Client: The target is the ferredoxin subunit of a non-heme iron oxygenase from Betaproteobacteria, possibly one domain of it, and the binder is a nanobody. Here are the two sequences, both numbered straight along the chain.

Target: MNTNWTDLMPLTDSFEGEVVRVELANKNLAIYQINGKVYCTDNQCTHGNALLSDGVIDGYEIECPFHQGRFDIRDGRVMCDPAEKALKSYPILIKEDRIWVDLN

Starting nanobody: EVQLVESGGGLVQPGGSLRLSCAASGFEIDDILMSWVRQAPGKGLEWVSYIYGEEGAINYADSVKGRFTISRDNSKNTLYLQMNSLRAEDTASYYCARGFDRKGKFGVWGQGTLVTVSS

The two are predicted to dock like this:
């Protein structure tokens, strides 16, 4: 089940209440730490040409920096207008001081 | 209702030992990231150690490796920091925090417990 884990970044570069960008060859990902847990979504806002890593975290919601659309970080679902399409979210695993993701 | 309460600080001579405790209420610590951080007088926050997940993945800042040991007792919902071979530069207020927090604004922190290492 976990044979397709991709190594993303050191855990020590992820901080409570913050979001960081990780760029892979064909993916741009946002990594969040909220209430002691790490989450991962696509980094591009589904409503506009903005990066969520430039946005504002409020509880479990990430607000797009240009259009104020909000998404739930835990599963990517839309929380308010103008966002209409969910973000893709990805399972993560912490091992050997690093964050790993399942890009399935 | 979410709260962290540190205890166990005090005055100790160089080379001595202290054990800090951090009692958590309002959430479980058994599968999340929990950290110890410290702040020396007049300085910024310095991360000390973390424990993460059910398996208890652990790491330490280089300045404390081999001298400090993080642990937890999930049945008591309590985090610990065993500090051995204490040095003057370990003098600080020690805080436990939920998550890997470097700013202290958005996470859950205790009130801190003062450790003073002096002859």
């Amino acid at each position: 089940m976990n044979t397709n884990w991709t190594d993303l970044m050191p855990l020590t570069d992820s901080f409570e209440g913050e979001v960081v960008r990780v760029e892979l060859a064909n993916k741009n990902l946002a990594i969040y730490q909220i209430n002691g847990k790490v989450y991962c979504t696509d980094n591009q806002c589904t409503h506009g040409n903005a990066l969520l890593s430039d946005g504002v975290i409020d509880g479990y919601e990430i607000e797009c920096p240009f259009h104020q659309g909000r998404f739930d970080i835990r599963d990517g679902r839309v929380m308010c207008d103008p966002a209409e399409k969910a973000l893709k979210s990805y399972p993560i695993l912490i091992k050997e001081d690093r964050i790993w993701v399942d890009l399935n | 209702e979410v709260q962290l309460v540190e205890s166990g600080g005090g005055l100790v001579q160089p080379g001595g030992s202290l054990r800090l405790s951090c009692a958590a209420s309002g959430f479980e610590i058994d599968d999340i990231l929990m950290s110890w951080v410290r702040q020396a007088p007049g300085k910024g926050l310095e991360w000390v150690s973390y424990i993460y997940g059910e398996e208890g993945a652990i790491n330490y800042a280089d300045s404390v490796k081999g001298r400090f040991t993080i642990s937890r007792d999930n049945s008591k919902n309590t985090l610990y920091l065993q500090m051995n071979s204490l040095r003057a530069e370990d003098t600080a207020s020690y805080y436990c925090a939920r998550g890997f927090d470097r700013k202290g604004k958005f996470g859950v922190w205790g009130q801190g417990t003062l450790v003073t290492v002096s002859s």

Client: Where on the target does the nanobody sit?

Consultant: On a patch built from several segments: L11 and T12 in a helix, the loop S14 to E16 running into E18, the stretch from Q33 through N35 and G36 to V38, and I94, E96 and D97 near the end of the chain. It mixes greasy side chains, exposed backbone, and both acidic and basic groups. The structures are modelled, and every verdict on binding comes from a computed interface score, not from a measurement. The reference is the best design so far, and a substitution joins it only when the prediction improves.

Client: The first step is G107D, near the end of CDR3. How does it do?

Consultant: Predicted binding is reduced. G107 makes only slight contact with target E16, and the aspartate that replaces it has no settled position in the model. An acidic side chain near an acidic target residue is probably unwelcome.

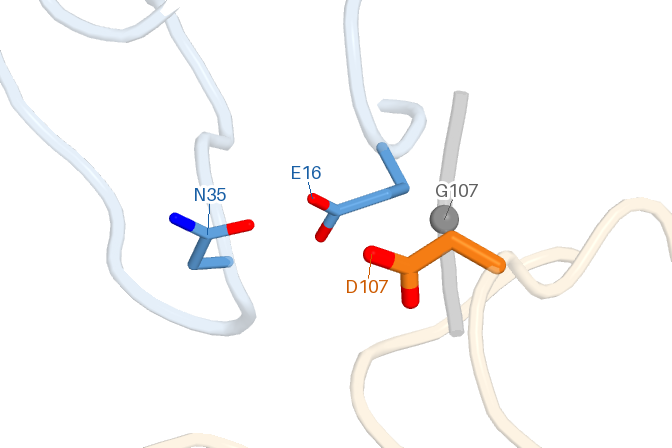
G107D in close-up, with the old side chain in gray, the new one in orange, and target residues E16 and N35 in blue. The close-ups each come from a single predicted structure, whose polar contacts are dashed; the text follows the consensus of the predictions, so the two can differ.

Client: Next is R98A, at the start of CDR3. What does losing that long side chain do?

Consultant: It is expected to give a weaker binder. R98 hydrogen-bonds to target N35 and lies against it, whereas A98 only grazes target E16 and G36. Alanine has no polar group with which to replace that bond, which likely explains the drop.

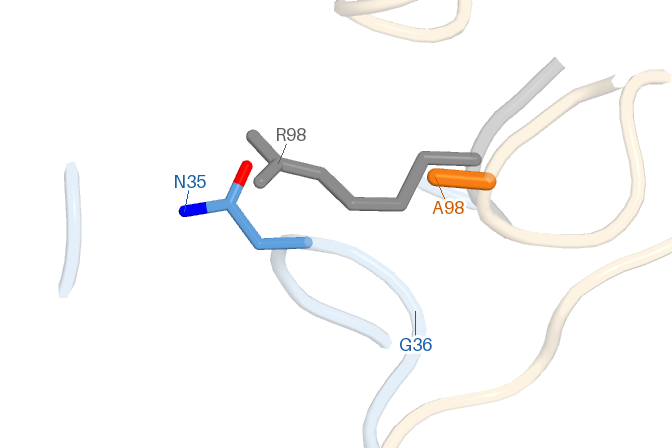
R98A in close-up, with target residues N35 and G36.

Client: Then G99Q, the neighboring position in CDR3?

Consultant: This one is predicted to be severely damaging. G99 lightly touches target E16, Q33 and G36, while Q99 finds no dependable place in the model. There is probably little room here for a long side chain.

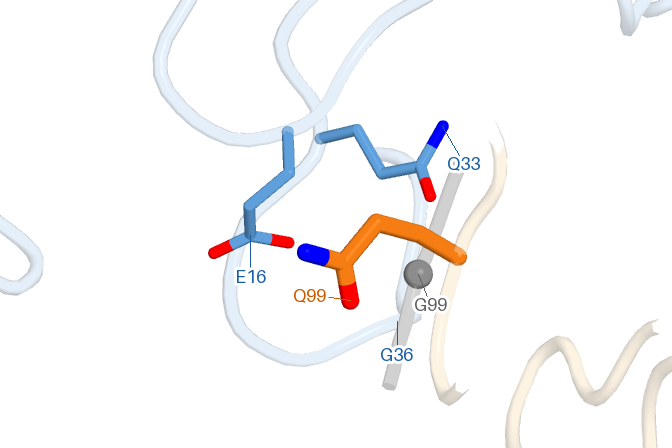
G99Q in close-up, with target residues E16, Q33 and G36.

Client: Back to position 98, now with R98G. Is glycine any different from alanine?

Consultant: It is far inferior to the reference by the score. The hydrogen bond and the packing on target N35 both go, and G98 has no reliable contact of its own. As with alanine, the likely cost is the arginine's polar reach.

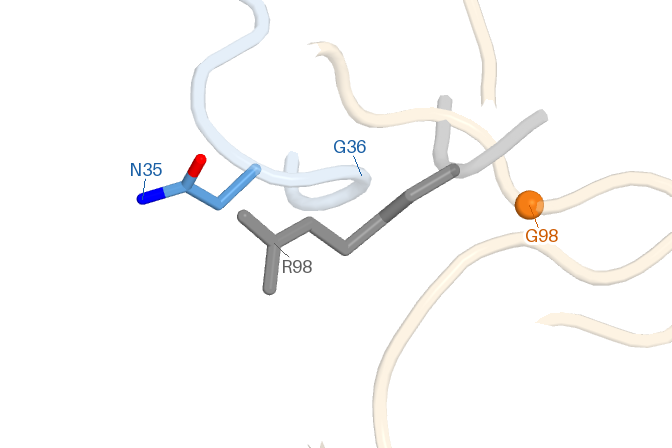
R98G in close-up, with target residues N35 and G36.

Client: R98K keeps the positive charge. Does that rescue it?

Consultant: No, predicted binding is still reduced. K98 stays against target N35 but loses the hydrogen bond, and a new contact between the binder's F106 and target G17 does not make up for it. Charge and length alone seem insufficient, so the bond to N35 probably matters.

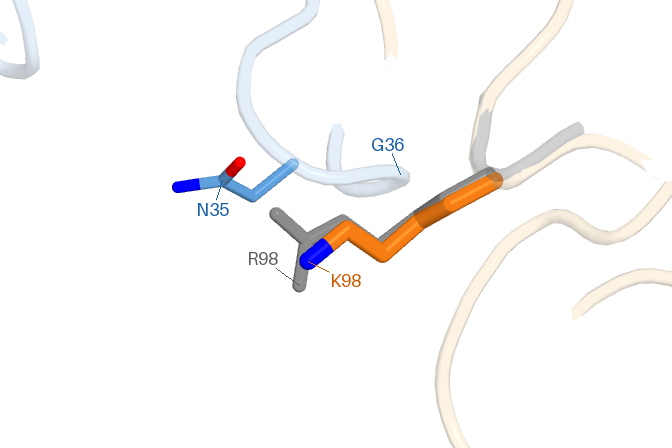
R98K in close-up, with target residues N35 and G36.

Client: The next step is R102G, further along CDR3. What happens there?

Consultant: Predicted binding is essentially unchanged, so the reference stays as it is. R102 packs on target F15 and forms a salt bridge with target E18; G102 keeps only a faint touch on F15. The contacts alone would suggest a loss, so the score apparently gives this salt bridge little weight.

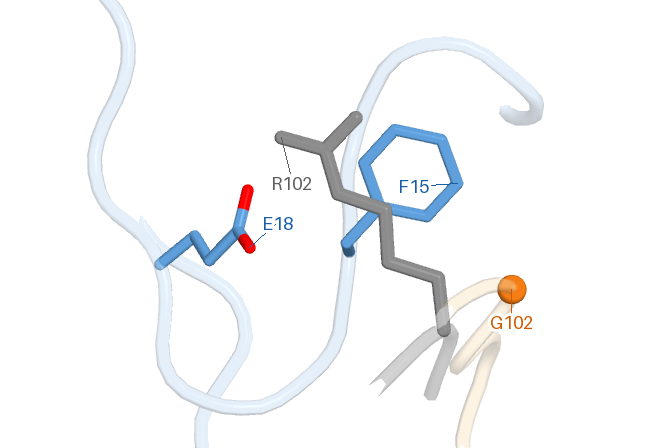
R102G in close-up, with target residues F15 and E18.

Client: Now a double substitution in CDR3, R98T+F100Y?

Consultant: The pair is predicted to be severely damaging. R98 loses its bond and packing on target N35. F100 had packed on target T12 and F15, with its backbone hydrogen-bonding to E16 and Q33. Neither new residue is placed with confidence. The loss at 98 fits the other replacements there, but the step cannot separate the two effects.

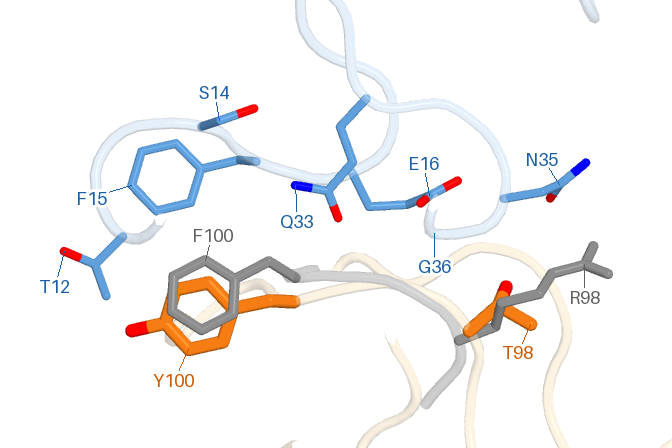
F100Y and R98T in close-up, with target residues T12, S14, F15, E16, Q33, N35 and G36.

Client: Moving to CDR1, what about I32N?

Consultant: It is expected to be a much weaker binder. I32 packs on target G36 and K37, and N32 has no settled contact. A polar side chain is probably a poor substitute for a greasy one at this spot.

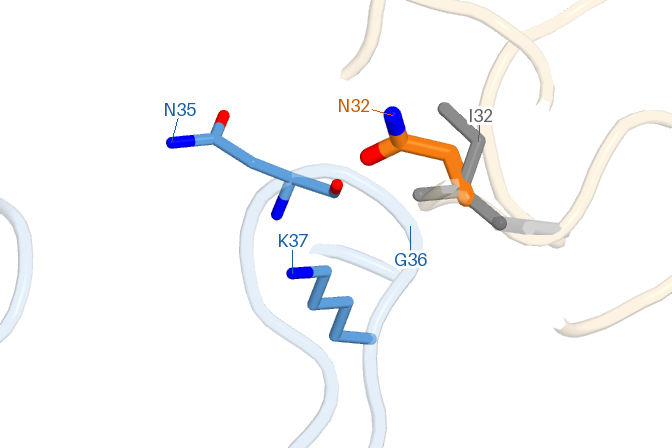
I32N in close-up, with target residues N35, G36 and K37.

Client: Next comes N59H+R98F, one substitution in CDR2 and one in CDR3. Do they work together?

Consultant: Together they are inferior by the score. H59 still packs on target D97 and adds a hydrogen bond to it, while F98 packs on target N35 without the arginine's bond. Elsewhere, Y52 gains contact with target K37 and I32 loses it. The missing bond at 98 is a plausible cause, though the pair was not split.

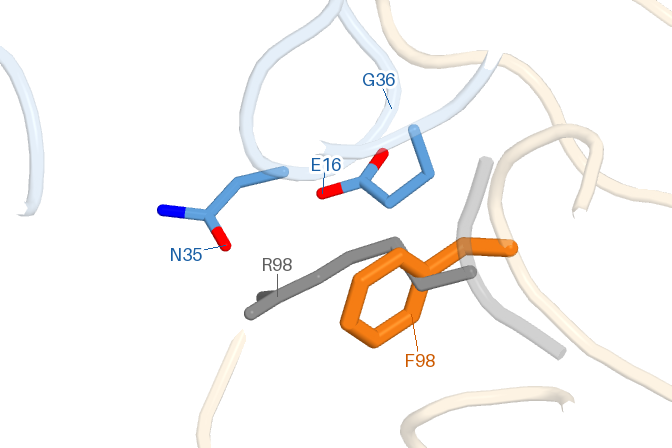
R98F in close-up, with target residues E16, N35 and G36.

Client: And Y52L+R102K, again across CDR2 and CDR3?

Consultant: Predicted binding is unchanged, and the reference keeps Y52 and R102. L52 packs on target I94 as Y52 did, and K102 holds on to target F15 but not the salt bridge with E18. Binder L33 also gains contact with target Q33, while D101 comes near E18, a like charge. One greasy side chain replacing another on I94 may be why so little changes.

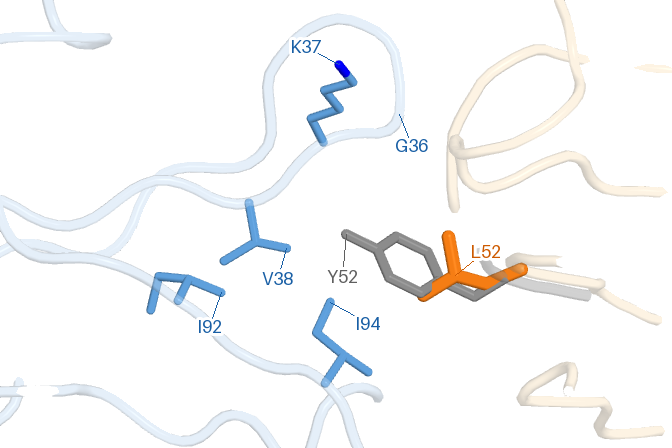
Y52L in close-up, with target residues G36, K37, V38, I92 and I94.

Client: What about I58Y in CDR2?

Consultant: Predicted binding is improved, so Y58 joins the reference. I58 has no steady contact with the target, and Y58 only brushes D97. That is too little to explain the gain, and the reason stays open.

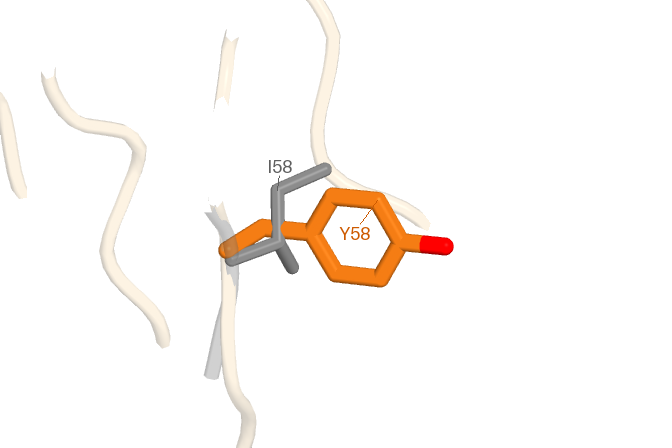
I58Y in close-up, with no target residue near enough to be drawn.

Client: On top of that comes another CDR3 pair, F100L+F106H?

Consultant: The pair is predicted to be advantageous and enters the reference. F100 packs on target L11, T12 and F15; L100 keeps L11 and T12 but gives up F15. The backbone hydrogen bonds to E16 and Q33 survive. Position 106 has no steady target contact before or after, while binder Y50 now packs on T12. A smaller side chain at 100 may fit better, but the credit cannot be divided between the two.

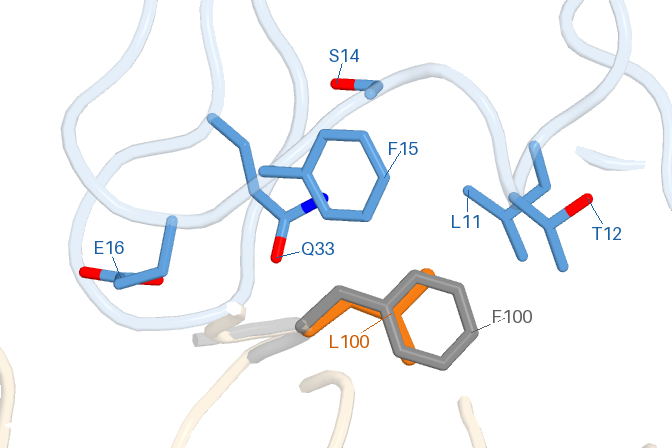
F100L in close-up, with target residues L11, T12, S14, F15, E16 and Q33.

Client: Then L33I in CDR1, a very small change?

Consultant: It is superior by the score, and I33 is carried forward. L33 packs on target L11 and G36, whereas I33 packs on Q33, G36 and I94. The backbone bond to G36's backbone is kept. The isoleucine's different branching probably suits this greasy spot better.

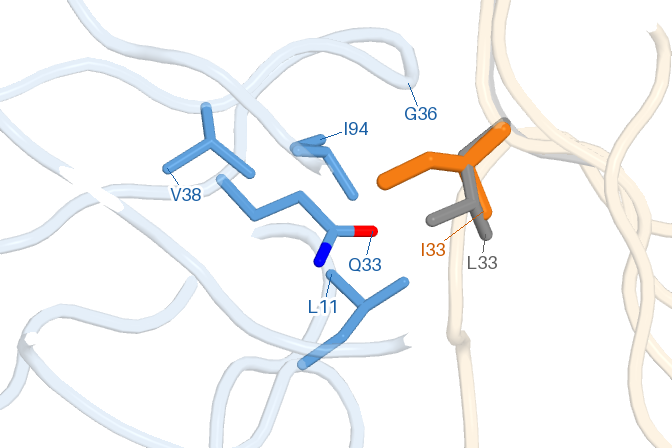
L33I in close-up, with target residues L11, Q33, G36, V38 and I94.

Client: With I33 in the reference, what does I33T do?

Consultant: Predicted binding is reduced. T33 keeps the backbone bond and its side chain adds a hydrogen bond to G36's backbone, but the packing on target Q33 and I94 is gone. L100 regains contact with T12, without rescuing the score. Greasy contact seems to count for more here than one extra polar bond.

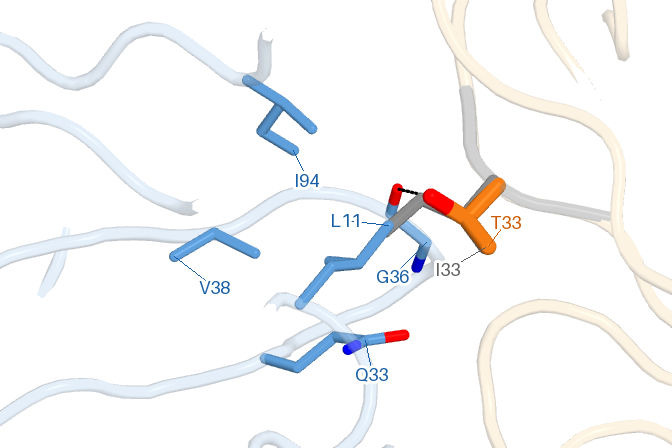
I33T in close-up, with target residues L11, Q33, G36, V38 and I94.

Client: Next door, I32S?

Consultant: This is expected to be a weaker binder. I32 packs on target G36 and K37; S32 still packs on G36 and bonds to the backbone of N35, but loses K37. As with asparagine, a polar side chain probably gives up useful greasy surface.

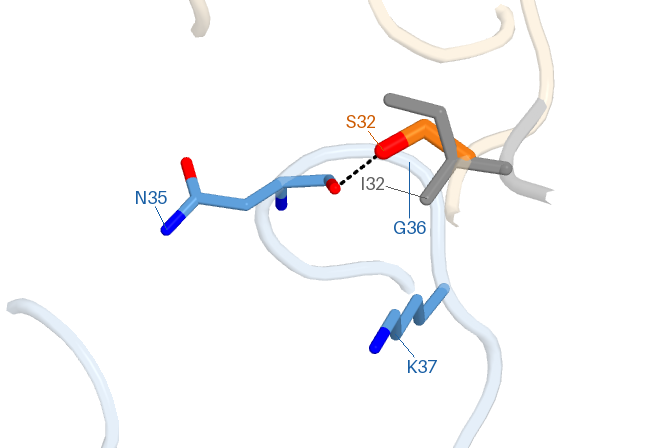
I32S in close-up, with target residues N35, G36 and K37.

Client: Y52F in CDR2 removes only a hydroxyl. Is that tolerated?

Consultant: No, it is predicted to be damaging. In the current reference Y52 packs on target L11, I94 and D97 and hydrogen-bonds to D97's side chain and backbone. F52 keeps only I94, and I33 loses its contact with I94. Phenylalanine cannot make the hydroxyl's hydrogen bonds, the likeliest source of the loss.

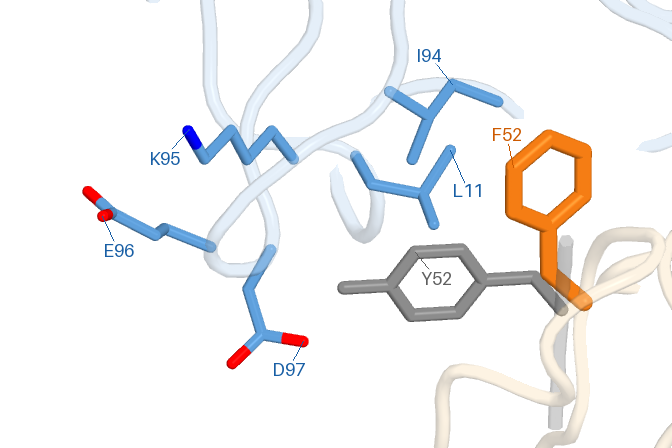
Y52F in close-up, with target residues L11, I94, K95, E96 and D97.

Client: And a larger side chain in CDR1, I32Y?

Consultant: Predicted binding falls sharply. Y32 touches target N35 as well as G36 and K37, so its own contacts grow. Yet Y52 loses its packing on L11 and both hydrogen bonds to D97. The added bulk probably disturbs its surroundings.

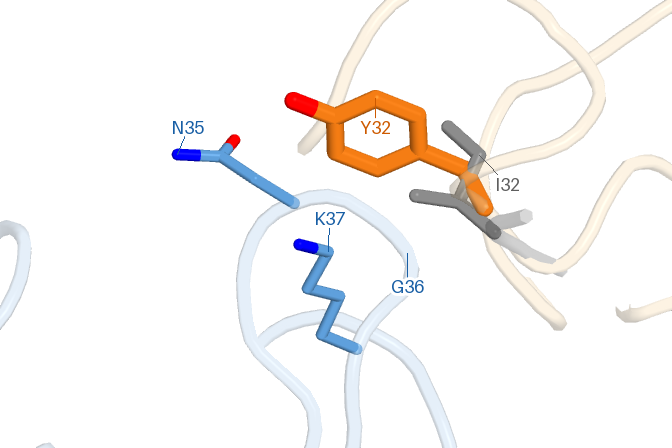
I32Y in close-up, with target residues N35, G36 and K37.

Client: Back to CDR3 for L100H?

Consultant: It is expected to be a stronger binder, and H100 replaces L100 in the reference. L100 packs on target L11; H100 packs on T12 and F15 and its side chain bonds to T12's backbone. The backbone bonds to E16 and Q33 remain. Y50 also gains a bond to T12's backbone and packing on D97, and K103 packs on E18, while I33 loses I94 and Y52 loses its bond to D97's side chain. Histidine is both aromatic and polar, which likely suits this mixed spot.

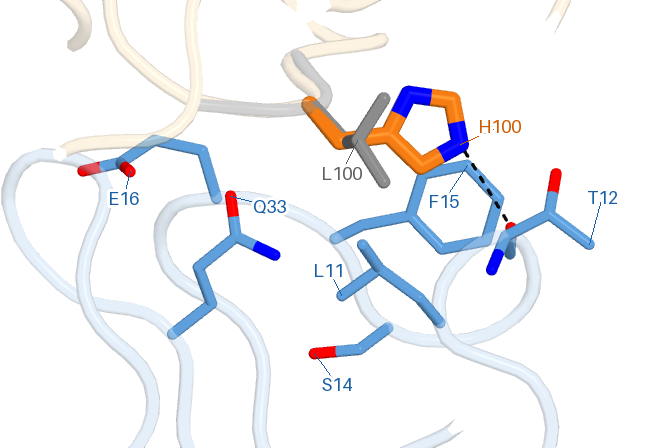
L100H in close-up, with target residues L11, T12, S14, F15, E16 and Q33.

Client: Would another polar aromatic do as well, as in H100Y?

Consultant: It is inferior by the score. Y100 keeps the packing on T12 and F15 and the backbone bonds to E16 and Q33, but not the side-chain bond to T12's backbone. Y50 also loses its bond to T12 and its packing on D97, and R102 its salt bridge with E18, though I33 regains I94. Tyrosine is larger, and probably fits less well.

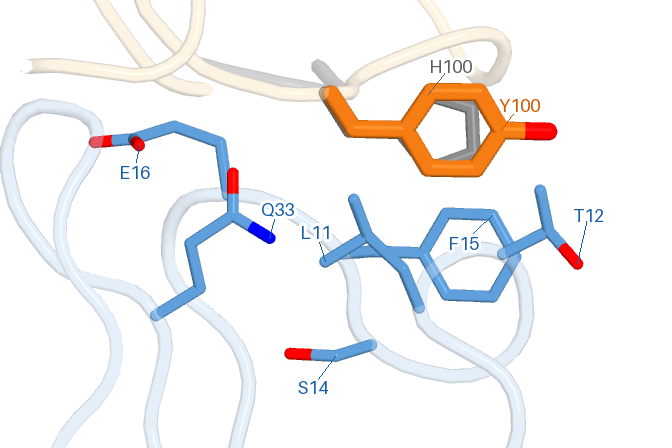
H100Y in close-up, with target residues L11, T12, S14, F15, E16 and Q33.

Client: So which design stands at the end?

Consultant: The reference with H100, which carries L33I+I58Y+F100H+F106H relative to the start and is predicted to be a far stronger binder than the start.

Final nanobody: EVQLVESGGGLVQPGGSLRLSCAASGFEIDDIIMSWVRQAPGKGLEWVSYIYGEEGAYNYADSVKGRFTISRDNSKNTLYLQMNSLRAEDTASYYCARGHDRKGKHGVWGQGTLVTVSS

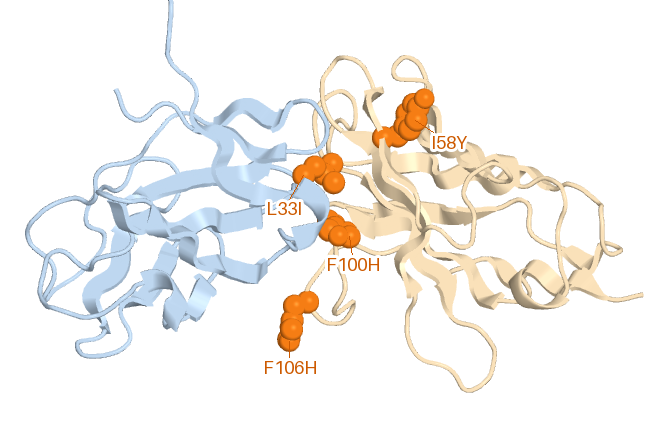
The whole final complex, target in pale blue and binder in pale orange, with the side chains that differ from the start as orange spheres.

Client: What does this target want from a binder?

Consultant: The predictions favor arginine at 98, hydrogen-bonded to target N35; every replacement tried there scores worse, alone or in a pair. In CDR1 they favor isoleucine at 32 and 33, against G36 and its neighbors. Polar side chains lose at both positions, and so does a bulky tyrosine at 32. Position 100 favors histidine, which reaches T12 and F15, over leucine or tyrosine; the earlier gain from phenylalanine to leucine is shared with F106H.

In CDR2, tyrosine at 52 is favored over phenylalanine once it bonds to D97, although leucine, paired with R102K, was neutral in the starting design. Y50 and N59 also reach D97 in the final model, but Y50 was never varied and N59 only alongside R98F. Tyrosine at 58 helps for reasons the contacts don't show.

The salt bridge from R102 to E18 looks optional, since glycine there costs nothing in the starting design. What to avoid is a side chain in place of glycine 99 or 107, at least glutamine at the first and aspartate at the second. Whether any of these designs truly binds remains unknown.